User: The target is a Bacteroidota protein annotated as a sugar transporter. The site mixes proline-rich, partly greasy loops with strands bearing both acids and lysines. How can a small helical binder cover the nonpolar parts while satisfying the charges beside them?

The target sequence is MKKLGLLVATLMITIGAFAQIEAPVKWSYAAKRISPTEAVVFLKATIQPGWHIYSQNVKEGGPIKTSFVFSPSKDFTLVGKAIEPKPTIKFEKAFKMNVSFFEKEVIFQQKIKVKSANAVTVKGKLEYMVCNDLKCLPPEEVSFTVAVGK

The starting binder, 69 residues long, is QNQEQLQQMLKLLMAFYRMVKQQLRKAKKKAKKKGKSSVRREIRMLESMLEQLREMMQLLFELMERMQQ

The predicted pose of the binder on its target:
Amino acid sequence: MKKLGLLVATLMITIGAFAQIEAPVKWSYAAKRISPTEAVVFLKATIQPGWHIYSQNVKEGGPIKTSFVFSPSKDFTLVGKAIEPKPTIKFEKAFKMNVSFFEKEVIFQQKIKVKSANAVTVKGKLEYMVCNDLKCLPPEEVSFTVAVGK
Amino acid sequence: QNQEQLQQMLKLLMAFYRMVKQQLRKAKKKAKKKGKSSVRREIRMLESMLEQLREMMQLLFELMERMQQ
């Protein structure tokens, strides 16, 4: 562990100047109160043509799945996991396996139970990985904040 | 053969990335409960390792792309 971390750190110092600037995924957020005690948080990825991101249910050994971590709050609790639409399944050369992914756009939905009729702020972080037919970008973490109105 | 070696390196990097992410999640849980400065130092170290792993993945992906052309 420590020896591998040292080798990785040394190698990265010599080549870190070649960071890429491509940003093919834009995330946006919304929320809708369904009842006095229930709301849904929508997390939308808008994806440039030719690129794709992955399902939350990708097999191990493959690309990094999309995942969400919501910051704890006294104002709400999570109800289950985020729901995703049906993904496309396709063989991907870089990982030599079938993968489940989304193109163009995808909306993930997280149901929450809100503890009052007052406005609530929902914060968290998401992680995703994006690829096209030629290459992938490293996994990226994005912080989000979304308001749930009255 | 070189593509196969790069794909094996990619699988190893991804596995290490997942492991470090998991350790980071555990460390953050400890920090919330205890608030110890040593746990915060562990968090910073793990975050640095993730950044370095992302940079290595970027290089590896670029090499794999060139090998296809």

Reply: Each mutant probes that balance and is compared with the running best, initially the starting design. All effects on binding are estimated from computed structures, and none has been tested by experiment.

User: What happens with the binder mutations L10->F, Q23->L and E51->M together?

Reply: This mutant is far less likely to bind, by the model, and is dropped. L10, on helix 1, originally rests against the target's F95, while Q23 and E51 have no regular partners. The mutant cannot be placed reliably on the target. Phenylalanine might crowd F95, but no mutation can be singled out.

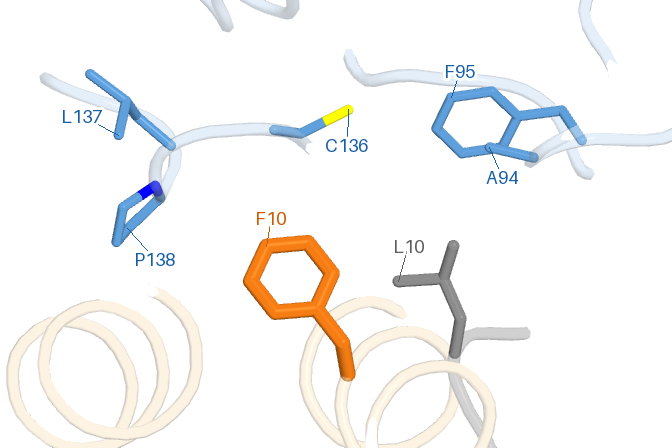
L10->F near the target's F95 and L137, with the old side chain gray, the new one orange and target residues blue. Dashes in these pictures mark polar contacts in a single prediction; the text counts only contacts that most of the models share.

User: And K28->E with Q58->R?

Reply: The pair is expected to enhance affinity and becomes the running best. On helix 1, K28 sits near the target's K125, positive against positive. Glutamate only grazes K125, but plausibly relieves that repulsion. On helix 2, R58 keeps the glutamine's contact with target P138 and loses the one with Q20. Either mutation could be responsible.

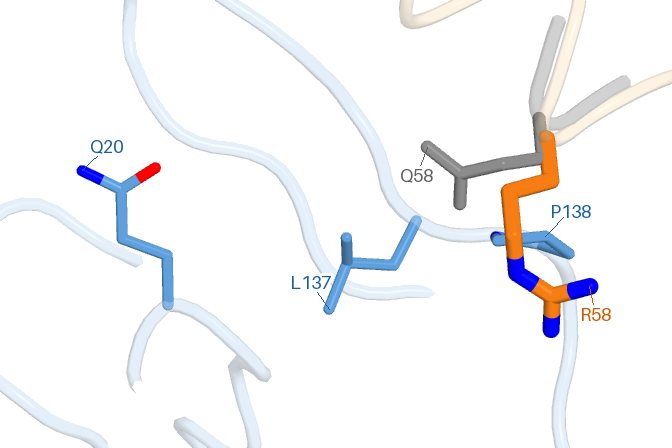
Q58->R near the target's Q20, L137 and P138.

User: What about L63->A on helix 2?

Reply: Predicted affinity is about the same, so L63 stays. Neither side chain touches the target consistently, which probably explains why the size matters little.

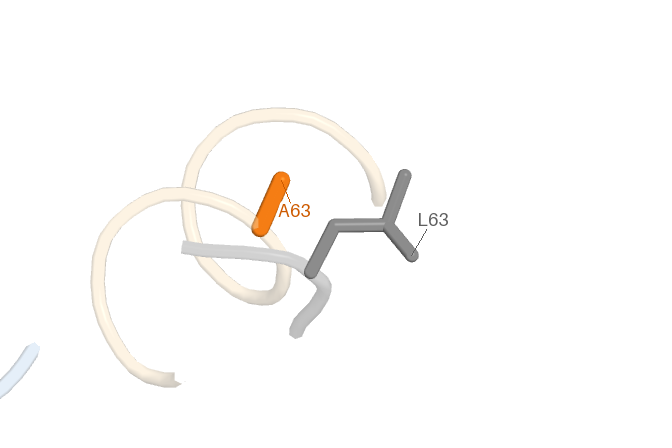
L63->A, with no target residue close enough to draw.

User: How does Y17->R fare?

Reply: It is expected to be a much weaker binder and is discarded. Y17, midway along helix 1, lies against the target's I64, E127 and P139 and hydrogen-bonds to E127. Arginine forms a salt bridge with E127 and still touches P139, but leaves I64. The binder's M14 also loses target M129, and its R18 loses hydrogen bonds to the backbone of G62 and P63. A charge pair apparently cannot replace a ring that both covers nonpolar surface and presents a hydroxyl.

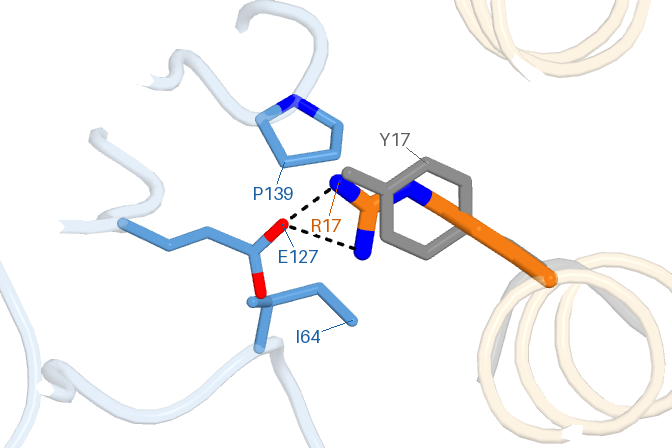
Y17->R among the target's I64, E127 and P139.

User: What does M57->S do?

Reply: Affinity is expected to stay roughly level, and methionine is retained. From helix 2 it covers the target's P138 and P139, whereas serine just brushes P138. The binder's M14 also slips off target P63. These contacts seem dispensable.

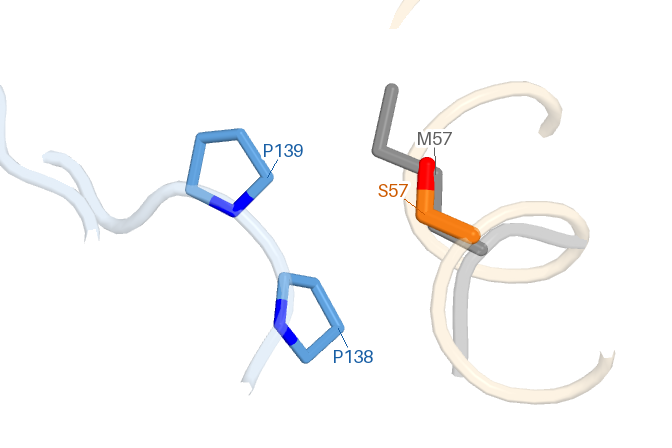
M57->S beside the target's P138 and P139.

User: Suppose L10->M, K11->E and E65->D are combined?

Reply: They are expected to reduce affinity, and none is kept. M10 touches the target's F95 as leucine does, but E11 gives up the lysine's packing on that ring. Near the end of helix 2, the shorter D65 still touches target K135 but loses the salt bridge. The binder's Q7 gains a hydrogen bond to the backbone of A94, while R18 loses its bond to P63. Several losses could contribute.

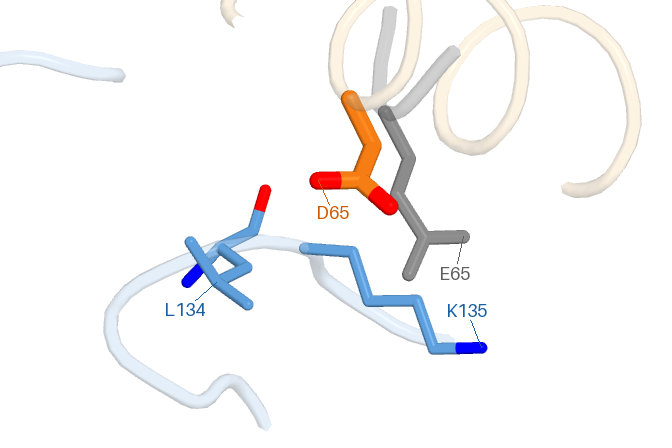
E65->D beside the target's L134 and K135.

User: And L59->I on helix 2?

Reply: The mutant is about as likely to bind, by the model, so the running best stands. Neither isomer has a steady partner. Elsewhere, the binder's R25 gains a salt bridge with target E141 and R18 loses its hydrogen bond to P63, with no evident net effect.

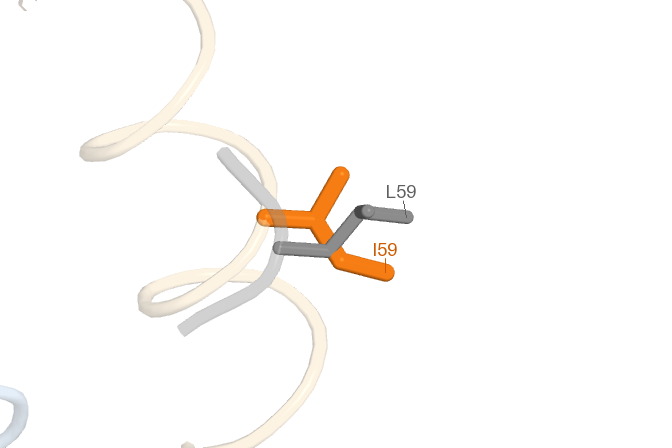
L59->I, with no target residue within drawing range.

User: What about E65->I?

Reply: A large reduction in affinity is expected, so glutamate stays. Isoleucine still lies against the target's K135 but cannot form the salt bridge, and the binder's M57 loses target P138. Together with the aspartate mutant, this suggests the position needs both negative charge and reach.

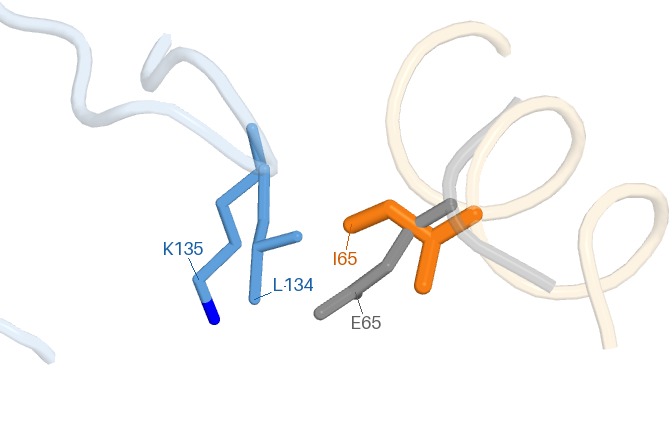
E65->I near the target's L134 and K135, with the old binder overlaid on the new pose.

User: How do Q22->R and R54->K do together?

Reply: Expected affinity hardly moves, and neither is adopted. Q22 on helix 1 has no lasting contact, and arginine only skims the target's E60. On helix 2, lysine keeps R54's contact with target P138 but not its hydrogen bond to the P139 backbone. The binder's F61 also loses P138, apparently at little cost.

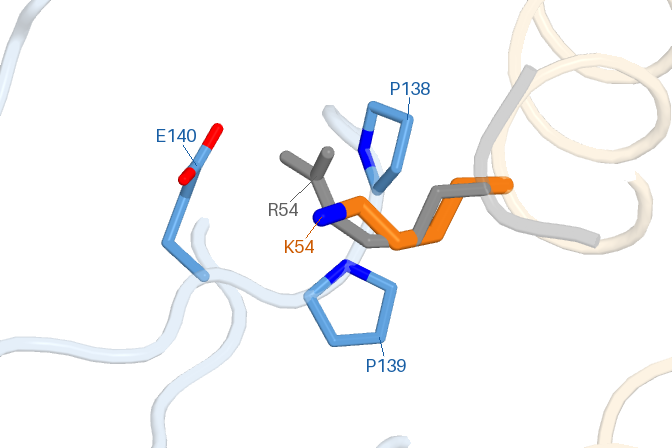
R54->K near the target's P138, P139 and E140.

User: What about Q7->W with E28->D?

Reply: This is expected to be a weaker binder and is set aside. Early in helix 1, Q7 rests on the target's K96, while tryptophan lies on A94 and F95 instead. D28 loses glutamate's light touch on target K125, and the binder's Y17 comes off I64. The bulky ring may shift the helix, though the shorter acid could also matter.

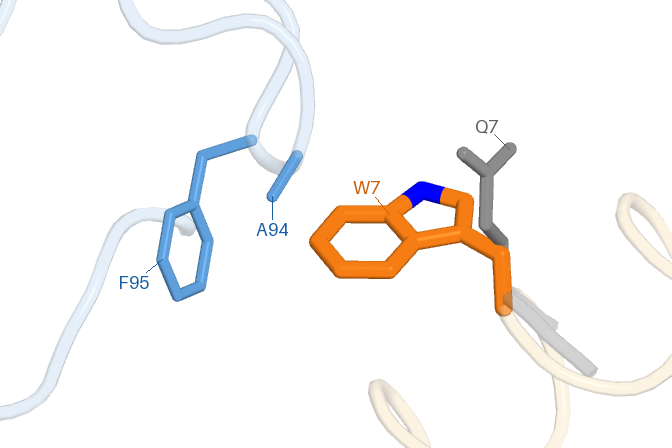
Q7->W beside the target's A94 and F95, with the old binder overlaid on the new pose.

User: And K32->W?

Reply: The mutant is more likely to bind, by the model, and becomes the running best. Late in helix 1, lysine scarcely reaches the target's P72, whereas tryptophan packs against it. Flat aromatic rings suit proline, so this probably secures the edge of the interface. The binder's R25 also gains a salt bridge with target E141, although it comes near the like charge of K125.

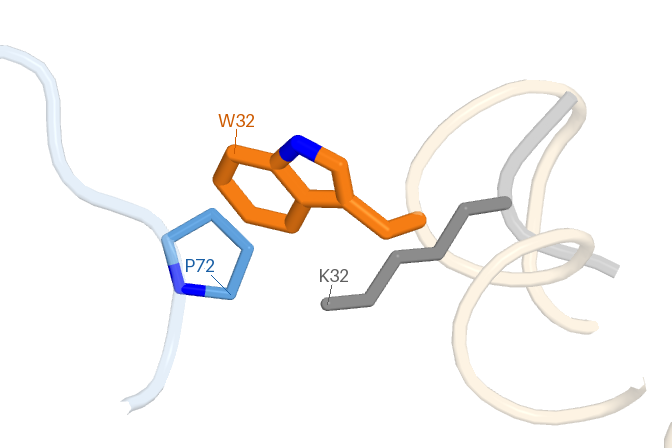
K32->W beside the target's P72.

User: What does R54->K do alone?

Reply: It is expected to bind about equally well, and arginine remains. Lysine touches the target's P138 and P139 but again lacks the backbone hydrogen bond, which suggests that bond contributes little.

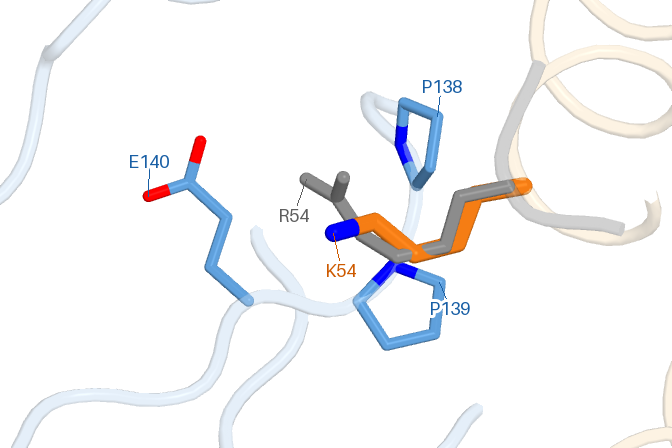
R54->K alongside the target's P138, P139 and E140.

User: And L59->I, now that W32 is present?

Reply: No real change in affinity is expected, so it is not carried forward. Leucine has no regular partner, while isoleucine meets L11 and I15 near the target's N-terminus. Those contacts lie outside the main site and bring no apparent benefit.

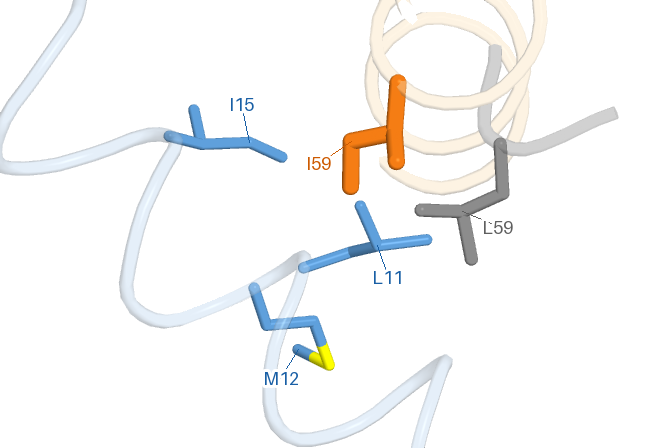
L59->I near the target's L11, M12 and I15.

User: What about Q1->P?

Reply: By the model, binding is about as likely as before, and Q1 stays. This is the loop at the binder's tip, where neither residue engages the target.

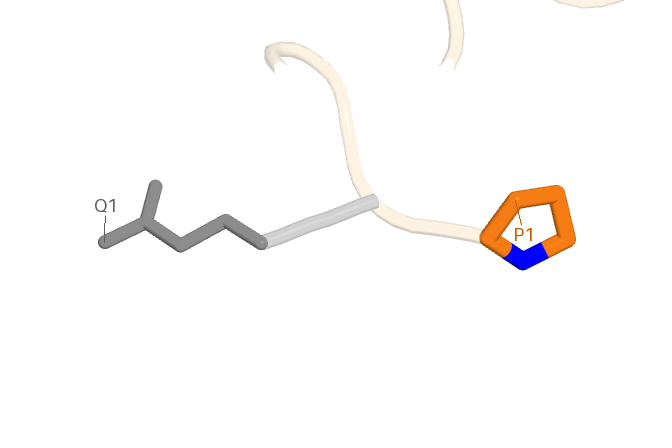
Q1->P, with the old binder overlaid on the new pose and no target residue near enough to draw.

User: And M9->I on helix 1?

Reply: Predicted affinity is essentially unchanged, so M9 is retained. Both side chains are nonpolar, and neither holds a contact with the target.

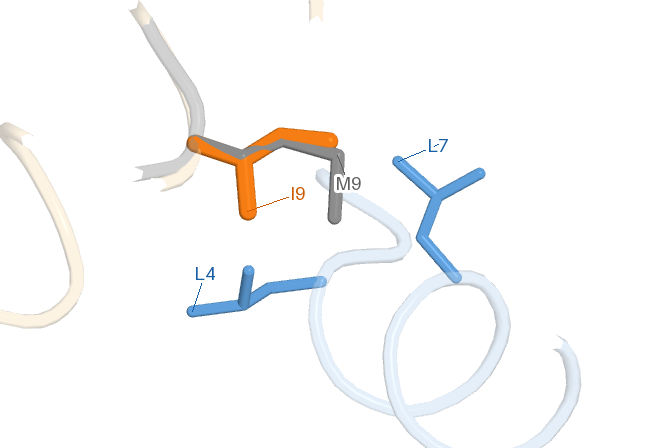
M9->I near the target's L4 and L7, with the old binder overlaid on the new pose.

User: How does Y17->F with E65->N turn out?

Reply: The pair is expected to reduce affinity sharply and is discarded. Without the hydroxyl, F17 cannot hydrogen-bond to the target's E127. It also stops packing on E127 and I64, keeping only P139. N65 touches target L134 and K135 as glutamate does, but has no charge. Even in the running best, E65's salt bridge is absent from this comparison, so that pairing seems intermittent. Each position has proved sensitive alone, and both may contribute.

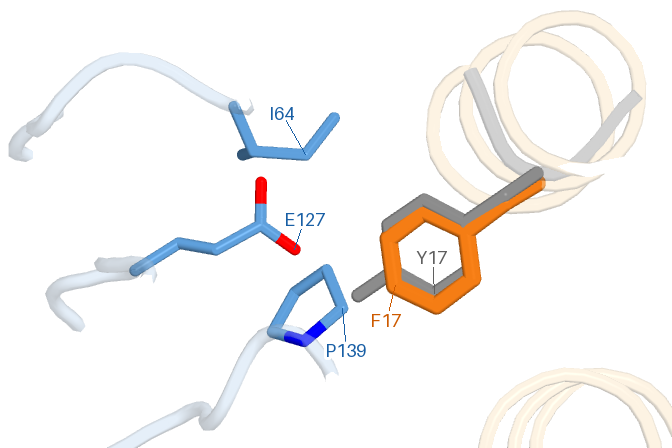
Y17->F among the target's I64, E127 and P139.

User: What about Q22->R with L59->I?

Reply: The mutant is expected to be neither a stronger nor a weaker binder, leaving the running best in place. Neither position makes steady contact before or after, so isoleucine's earlier contacts do not persist.

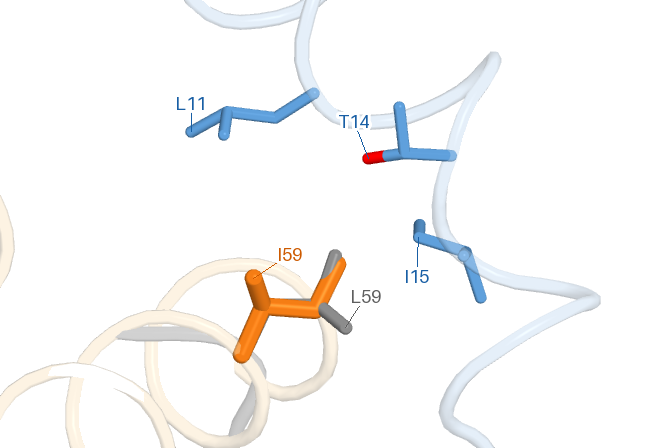
L59->I near the target's L11, T14 and I15, with the old binder overlaid on the new pose.

User: And M14->L, K21->R and M57->L together?

Reply: This is expected to be a stronger binder and takes over as the running best. On helix 1, L14 keeps methionine's contacts with the target's I64 and F95 but releases P63 and M129. R21 preserves lysine's salt bridges with target E127 and E141 and adds packing on E141. On helix 2, L57 keeps P139 and releases P138. Arginine's broad charged group may span the acids better, and leucine has less flexibility to lose than methionine, but their separate effects are unknown.

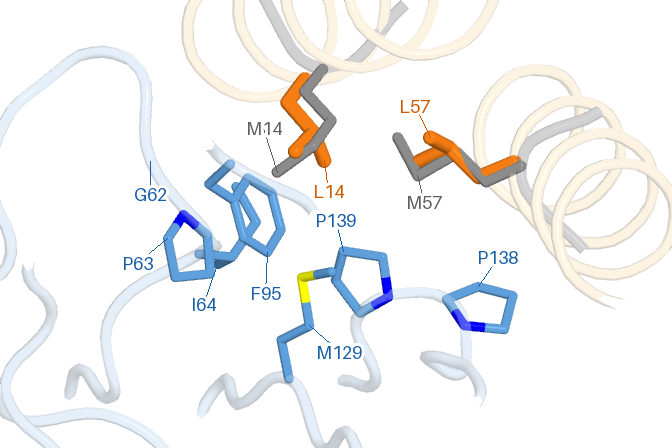
M14->L and M57->L near the target's I64, F95, M129, P138 and P139.

User: Which design is best overall?

Reply: The one carrying M14->L, K21->R, K28->E, K32->W, M57->L and Q58->R. It is expected to be a much stronger binder than the start, and its interface is modeled with confidence, now including a salt bridge from E28 to the target's K125.

Its sequence is QNQEQLQQMLKLLLAFYRMVRQQLRKAEKKAWKKGKSSVRREIRMLESMLEQLREMLRLLFELMERMQQ

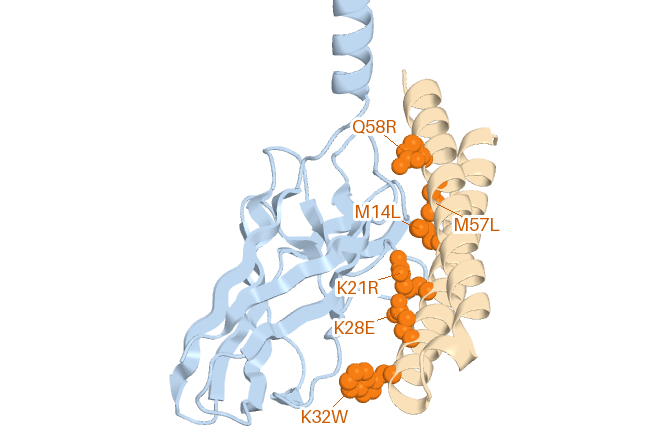
The final complex, with the target pale blue, the binder pale orange and side chains that differ from the start as orange spheres.

User: So what does this target want from a binder?

Reply: The predictions favor tyrosine at binder position 17, covering the target's I64 and P139 while hydrogen-bonding to E127, and glutamate at 65 beside K135. Tryptophan at 32 against target P72 extends the interface. These positions have the clearest support.

Evidence from combined mutations favors arginine at binder position 21 between the target's E127 and E141, glutamate at 28 near K125, and leucines at 10 and 14 against F95. The binder's R18 bonds to the target backbone at G62 and P63, and its F61 covers M129 and C136 through P138, though neither is varied. Binder positions 1, 9, 22, 54, 57, 59 and 63 tolerate the substitutions tried.

The predictions argue against trading the binder's Y17 for a charge or making position 65 nonpolar. More tentatively, they discourage removing the Y17 hydroxyl, shortening or neutralizing E65, and adding bulky aromatics at binder positions 7 and 10 beside the target's F95.